User: The target is a bacterial lysozyme, or possibly one domain of it: MARLTASLAGGTNVLAFLDMLAWLEGTDHPRQPTKDQCYDVILGGASFTGYADHLRRLVDLPRLGIKSTAAGRYQLLSRYWDSYRKSLKLEGGFPPENQDRVAIQQIRERRALADIKAGRIPHAINKCWSIWASLPGAGYGQNEHSLDDLLAHYVAVGGRLA

The starting design is a 79-residue minibinder: DFDEFTDDYSEDYEFNPELEKLFKKIYKKVKKLKKKGISKDELRRKMDEIIREHFKKNGLEKEVLIIFKKIFNQYFFLN

A model of the two together, with the target as the first chain:
């Protein structure tokens, strides 16, 4: 299934930011058993088949003591999928393009979309830390090296910095 | 609303008893601090401190810390 096009996403910077997030969340890495650019992964890195809907399955990671419904390229919980599917009036289930649409809407709600389009990626990262816990947060200090790594990946996948 | 989110937590996650205890501890602190008007940044910092200290004291794996923070942040800070 095709991901959202750059035109529909709002530009190549937006897609690059999404790819940076997937890399950061660990879904976009060489050892993922993905069949579709990590849009088909569940918590723990196993894959699923079919995009008719979000799985809504508590996947057990017994070594870690956790079960979760997190699924897809951006590891979205089923509760938030249900909420965004309704608010965005999404049709066609949980394919890559709808996963992208939800991630973009989350970025928009944090008022970071204009920053991304303009290439102000450090500003966008600082606004989005509450969505993706692996992002460096404002005032942590220890995350500045991690910021450089994020920016390098963003550029490597086609993003432009301001 | 924060209280509305607490009714549906079991739909998206389960933790072992130790992690569930930590989650409930942090949840109670978040609810209390939020009523006092603490900023989102200060709230995140305090919660990260509590999580880190508990994980350190109990020798919990960093991978568990990262997953726990990811799930927790999606429940409390998506807005």
């Amino acid at each position: 299934m095709a991901r959202l096009t750059a035109s529909l996403a709002g530009g190549t910077n937006v897609l690059a930011f999404l790819d940076m997030l997937a890399w950061l969340e660990g879904t976009d890495h060489p050892r993922q058993p993905t069949k579709d650019q990590c849009y088909d992964v569940i918590l723990g890195g196993a894959s699923f088949t079919g995009y008719a809907d979000h799985l809504r399955r508590l996947v057990d990671l017994p070594r870690l003591g956790i079960k979760s419904t997190a699924a897809g390229r951006y590891q979205l919980l089923s509760r938030y999928w249900d909420s965004y599917r309704k608010s965005l009036k999404l049709e066609g289930g949980f394919p890559p393009e709808n996963q992208d649409r939800v991630a973009i809407q989350q970025i928009r709600e944090r008022r970071a979309l204009a920053d991304i389009k303009a290439g102000r990626i450090p500003h966008a990262i600082n606004k989005c830390w509450s969505i993706w816990a692996s992002l460096p947060g404002a005032g942590y200090g220890q995350n500045e090296h991690s910021l450089d790594d994020l920016l390098a990946h963003y550029v490597a996948v086609g993003g432009r910095l301001a | 609303d924060f209280d509305e989110f607490t009714d549906d937590y079991s739909e998206d996650y389960e933790f072992n008893p130790e992690l569930e205890k930590l989650f409930k501890k942090i949840y109670k602190k978040v609810k209390k601090l939020k009523k006092k008007g603490i900023s989102k940044d200060e709230l995140r910092r305090k919660m990260d401190e509590i999580i880190r200290e508990h994980f350190k004291k109990n020798g919990l794996e960093k991978e568990v810390l990262i997953i726990f923070k990811k799930i927790f942040n999606q429940y409390f800070f998506l807005n």

How does it sit on the target?

Model: All the structures and outcomes here are computed predictions, with no experimental confirmation. A short binder strand runs alongside a target strand, and binder Asp12, Glu14 and Asn16 form backbone hydrogen bonds with target Thr69, Lys67 and Gly65, respectively. Binder Phe15, Leu19 and Ile67 gather around target Ile66, while binder Glu61 and Glu63 form salt bridges with target Arg63. The binder's fourth helix crosses target Leu77, and its third reaches target Trp129 and Tyr140.

Each trial compares a replacement in the binder with the reference, the best design so far.

User: What does Met47Thr do?

Model: Predicted binding is essentially unchanged. Neither side chain at this third-helix position keeps contact with the target, and the starting design remains the reference.

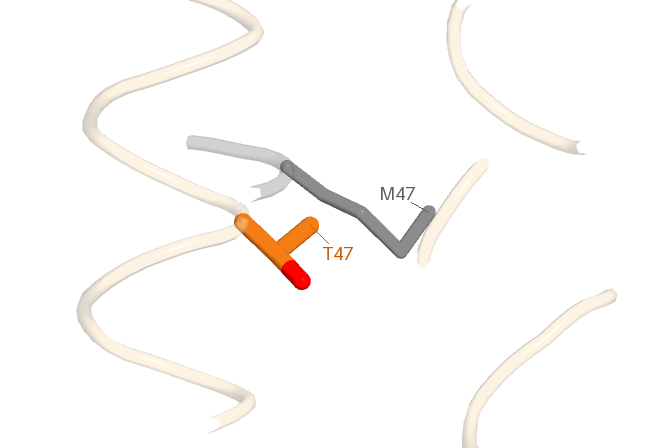
Met47Thr, with the old side chain gray and the new one orange; target residues, blue in close-ups, are too distant to appear here. The close-ups each come from a single predicted structure, whose polar contacts are dashed; a bond that most other predictions lack is treated as absent in the text.

User: And Phe5Tyr, in the first helix?

Model: It is predicted to be neutral and is not kept. Phenylalanine only grazes target Tyr80, and tyrosine makes no lasting contact, so there seems little to lose.

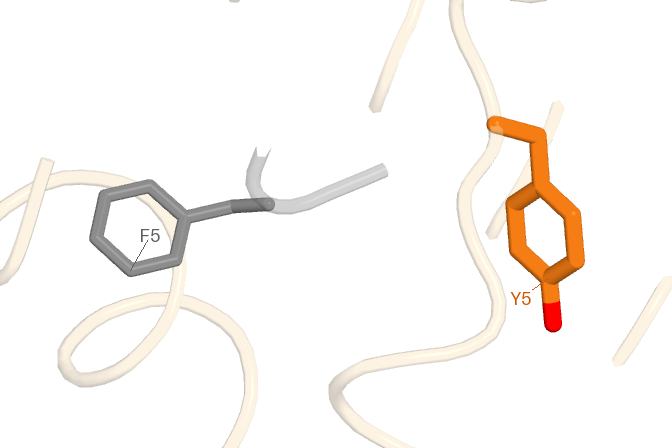
Phe5Tyr, with the old binder overlaid on the new pose and no target residue near enough to show.

User: How does Glu11Val fare?

Model: It ranks about level with the reference, which stays. Both side chains brush target Leu58 and Thr69 from the first helix, and the result suggests that the negative charge is dispensable.

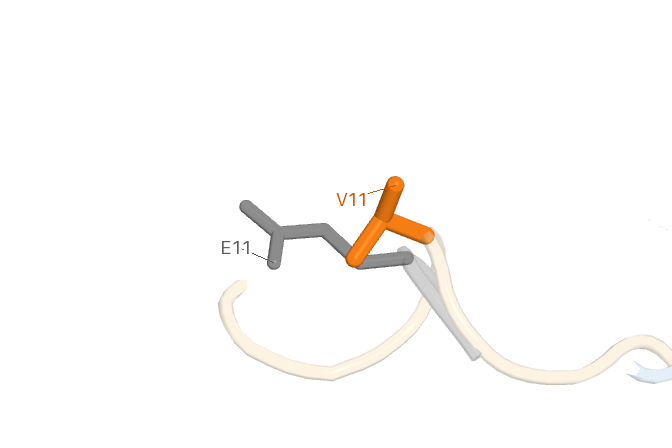
Glu11Val, with no target residue close enough to draw.

User: What about Glu61Asn?

Model: Predicted binding is about the same, so the reference stands. This loop position loses its salt bridge with target Arg63. Binder Glu63 also pairs with that arginine, which may cushion the loss.

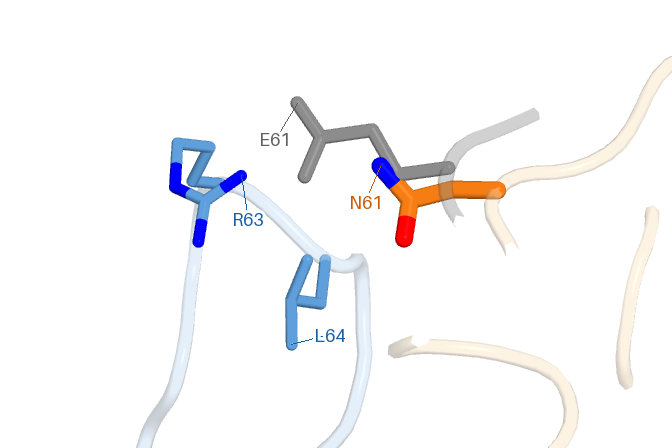
Glu61Asn beside target Arg63 and Leu64.

User: What happens with Phe23Lys?

Model: It is predicted to be strongly deleterious and is dropped. Binder Phe23, in the second helix, has no stable target contact, yet the variant cannot be placed on the target with confidence. One possibility is that the ring supports the binder's own hydrophobic core, where a charge would be costly.

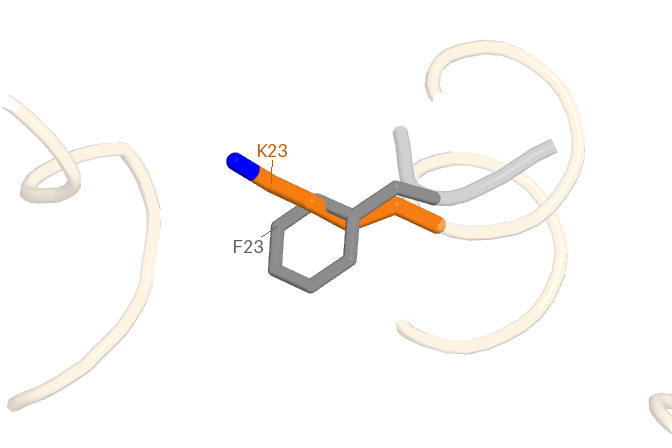
Phe23Lys, with no target residue within drawing distance.

User: And Asp41Trp, in the third helix?

Model: The replacement is computed to be neutral. Aspartate skims target Trp129, and tryptophan, despite its size, only skims target Gly137. The reference stays.

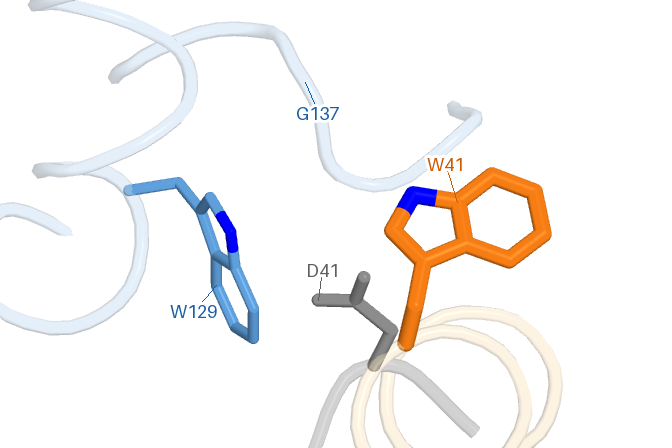
Asp41Trp with target Trp129 and Gly137.

User: What about Asp41Ile at the same position?

Model: Predicted binding is again unchanged, and aspartate is retained. Isoleucine trades a glancing contact with target Trp129 for one with Asn126. Three such different side chains faring alike suggests a tolerant position at the rim.

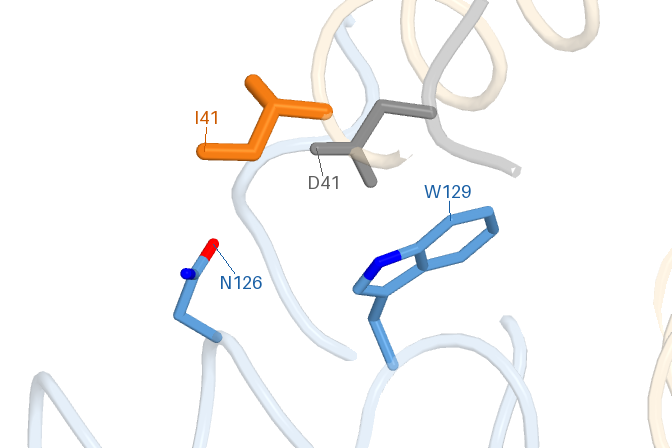
Asp41Ile with target Asn126 and Trp129.

User: How does Phe15His compare?

Model: It ranks far lower and is discarded. Phenylalanine on the binder strand rests against target Ile66, whereas with histidine no reliable bound arrangement emerges. The smaller, more polar ring is probably a poor partner for that hydrophobic side chain.

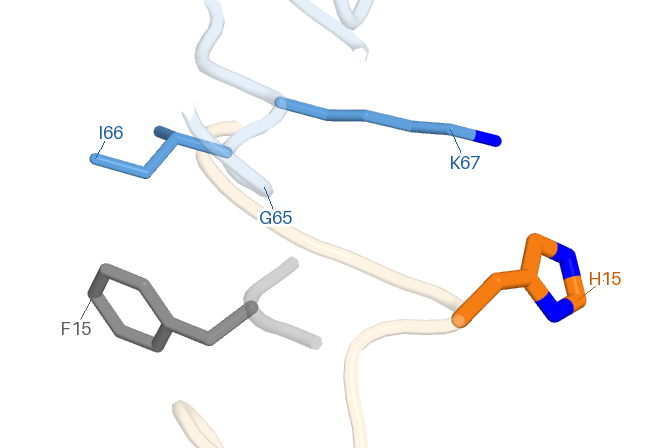
Phe15His, with the variant overlaid on the earlier pose, beside target Gly65, Ile66 and Lys67.

User: What does Tyr13Asp do?

Model: It is predicted to be neutral, leaving the reference in place. Tyrosine on the binder strand lightly touches target Leu58, Lys67 and Ser68. Aspartate hydrogen bonds to target Ser68 and the Thr69 backbone, and meets Leu77. However, neighboring binder Asp12 loses contacts with target Thr69, Leu77 and Ser78, so gains and losses may cancel.

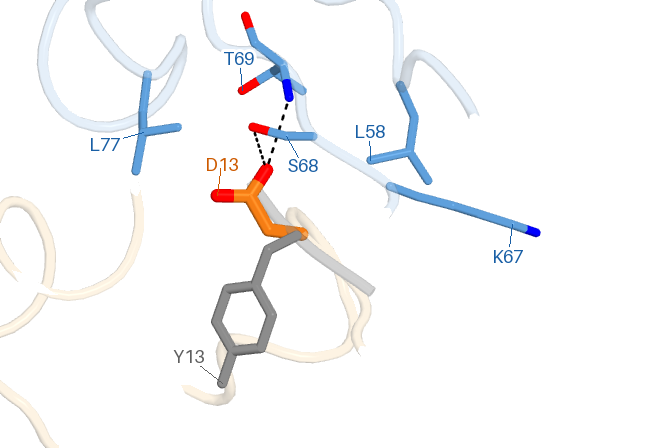
Tyr13Asp among target Leu58, Lys67, Ser68, Thr69 and Leu77.

User: And Glu4Tyr?

Model: It ranks about the same and is not adopted. Neither residue, early in the first helix, engages the target consistently.

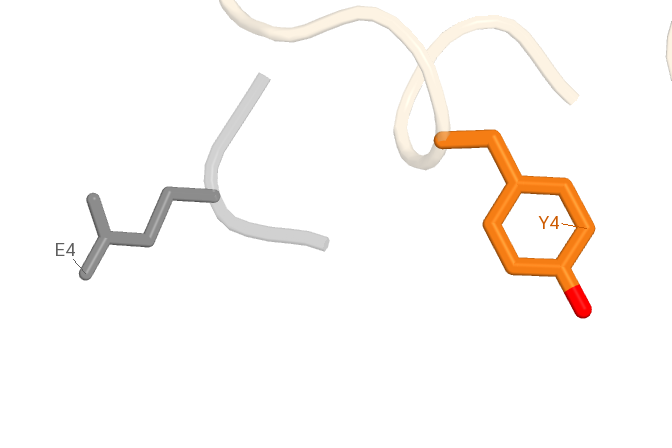
Glu4Tyr, with the old binder overlaid on the new pose and no target residue near enough to show.

User: What happens with Glu14Pro?

Model: Predicted binding is sharply reduced, so glutamate stays. It lies against target Leu58 and holds target Lys67 through both a salt bridge and backbone hydrogen bonding. The proline variant has no dependable placement. Proline lacks both the charge and a backbone amide hydrogen, so it likely disrupts strand pairing, though this trial cannot separate the effects.

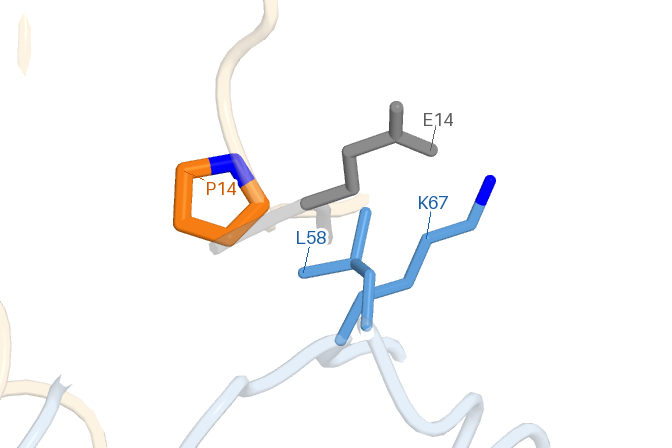
Glu14Pro next to target Leu58 and Lys67.

User: How about Glu63Lys, in the fourth helix?

Model: The charge reversal is computed to be neutral and is not kept. The salt bridge with target Arg63 disappears, while lysine preserves the packing against target Leu64. Together with Glu61Asn, this suggests that neither bridge to that arginine is essential on its own.

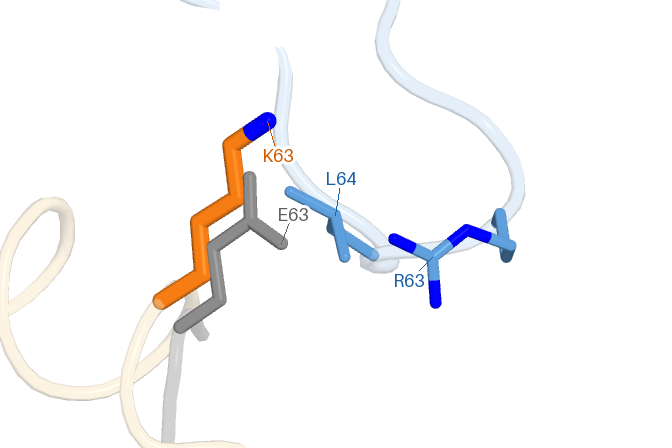
Glu63Lys beside target Arg63 and Leu64.

User: What does Gln74His do?

Model: It is predicted to improve binding, and the variant becomes the reference. From the fourth helix, glutamine hydrogen bonds to the backbone of target Gln75 and touches Leu77. Histidine instead rests against target Tyr80 and hydrogen bonds to it, while binder Leu78 loses its contact there. A ring that offers both a flat surface and polar nitrogens plausibly suits that tyrosine.

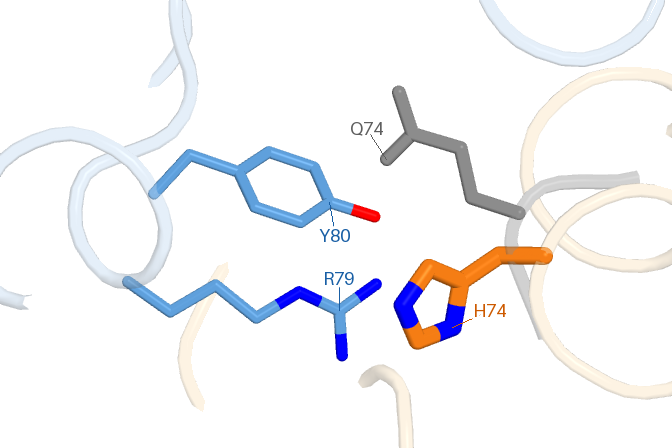
Gln74His, with the old binder overlaid on the new pose, near target Arg79 and Tyr80.

User: With His74 carried forward, how does Lys62Ala fare?

Model: It ranks far below the new reference and is rejected. The fourth-helix lysine only grazes target Asn143, and alanine has no persistent contact. Elsewhere, binder Asp12 loses a salt bridge that it makes with target Arg79 in this reference, and binder Tyr13 comes away from target Ser68 and Leu77. The local contacts do not explain so large an effect.

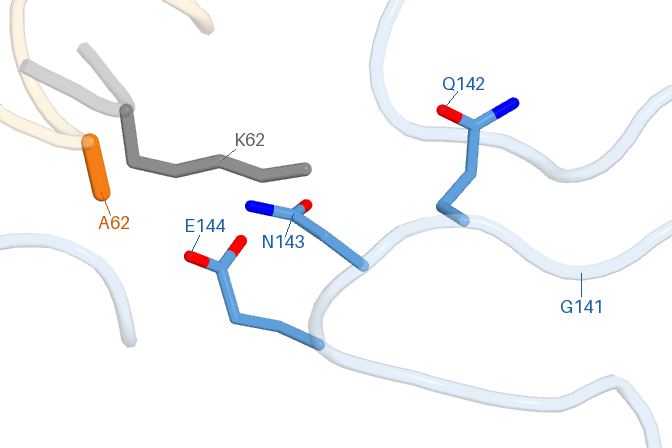
Lys62Ala with target Gly141, Gln142, Asn143 and Glu144.

User: And Glu11Tyr?

Model: This is computed to be highly unfavorable, so the reference holds. Tyrosine removes a negative charge near target Asp82 and leans on target Arg79, which looks helpful. But binder Asp12 loses packing against target Thr69, as does binder Tyr13 against target Ser68 and Leu77. Since valine is tolerated here, albeit in the starting design, the bulky ring is a likelier cause than the missing charge.

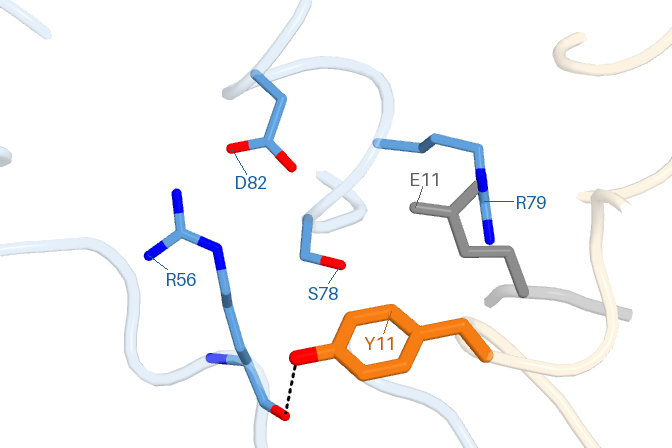
Glu11Tyr among target Arg56, Ser78, Arg79 and Asp82.

User: What about Asp12Ser?

Model: It is predicted to impair binding greatly and is set aside. Aspartate, at the end of the first helix, nestles among target Thr69, Leu77 and Arg79, hydrogen bonding to Thr69 and the Ser78 backbone and forming a salt bridge with Arg79. Serine keeps the backbone pairing and makes hydrogen bonds of its own, but loses the bridge and the packing against Thr69 and Arg79. The site appears to favor the reach and charge of the carboxylate.

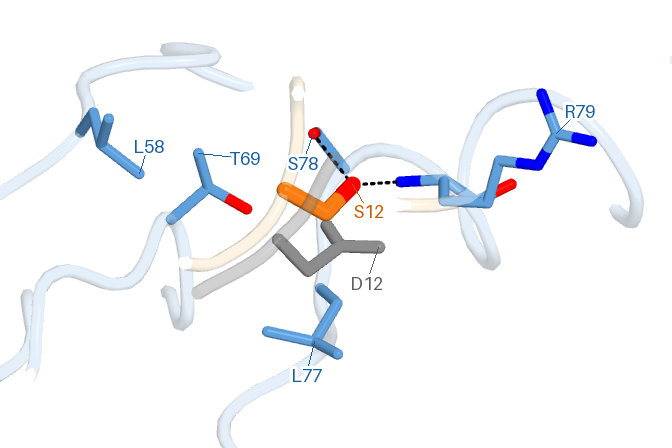
Asp12Ser with target Leu58, Thr69, Leu77, Ser78 and Arg79.

User: How does Asp8Phe compare?

Model: Predicted binding is improved, making this variant the reference. The first-helix position keeps its backbone hydrogen bond to target Arg79 but exchanges a salt bridge for packing against that residue. An aromatic ring can pair well with arginine, which may outweigh the bridges lost here and at binder Asp12. Other shifts could contribute: binder Glu11 also meets Arg79, and binder Lys70 leaves target Glu25 for Leu77 and the Gln75 backbone.

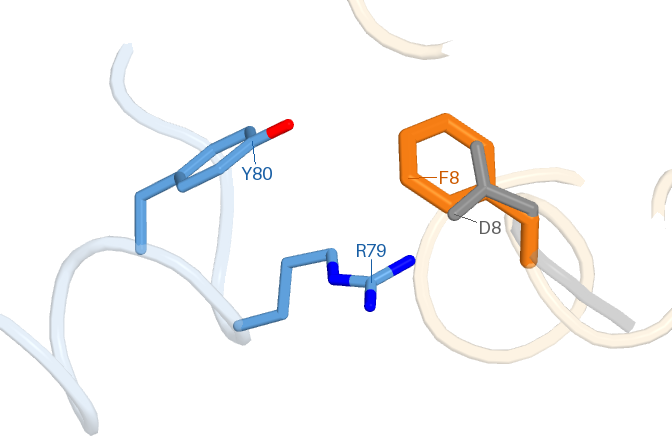
Asp8Phe beside target Arg79 and Tyr80.

User: Which design is best overall?

Model: The one carrying Asp8Phe+Gln74His, which ranks far higher than the start and has a confidently predicted interface. Its sequence is: DFDEFTDFYSEDYEFNPELEKLFKKIYKKVKKLKKKGISKDELRRKMDEIIREHFKKNGLEKEVLIIFKKIFNHYFFLN

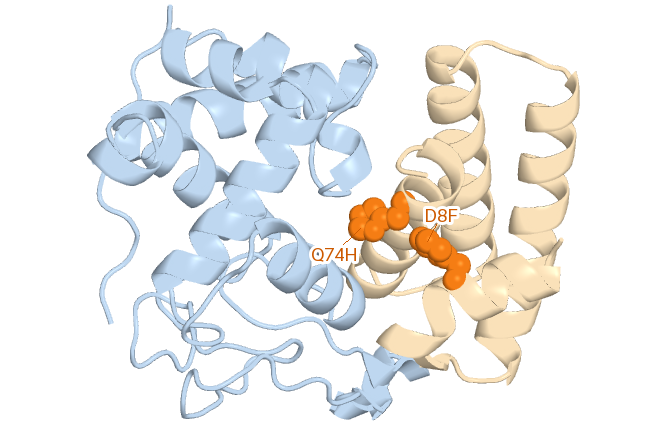
The final complex, with the target pale blue, the binder pale orange and the side chains of Asp8Phe+Gln74His as orange spheres.

User: What does this target want from a binder?

Model: The predictions favor backbone pairing along target Gly65 to Thr69, supported by aspartate at binder position 12, a strand-compatible residue such as glutamate at 14, and a hydrophobic ring at 15 against target Ile66. They also favor an aromatic side chain at binder position 8 against target Arg79, and histidine at 74 against target Tyr80, where in the final design it also reaches target Ile131.

Binder positions 4, 5, 13, 41, 47, 61 and 63 tolerate the single replacements tried. The predictions argue against proline at 14, histidine at 15, serine at 12 and tyrosine at 11. They also favor keeping binder Phe23 and Lys62, even though these have little or no direct contact with the target.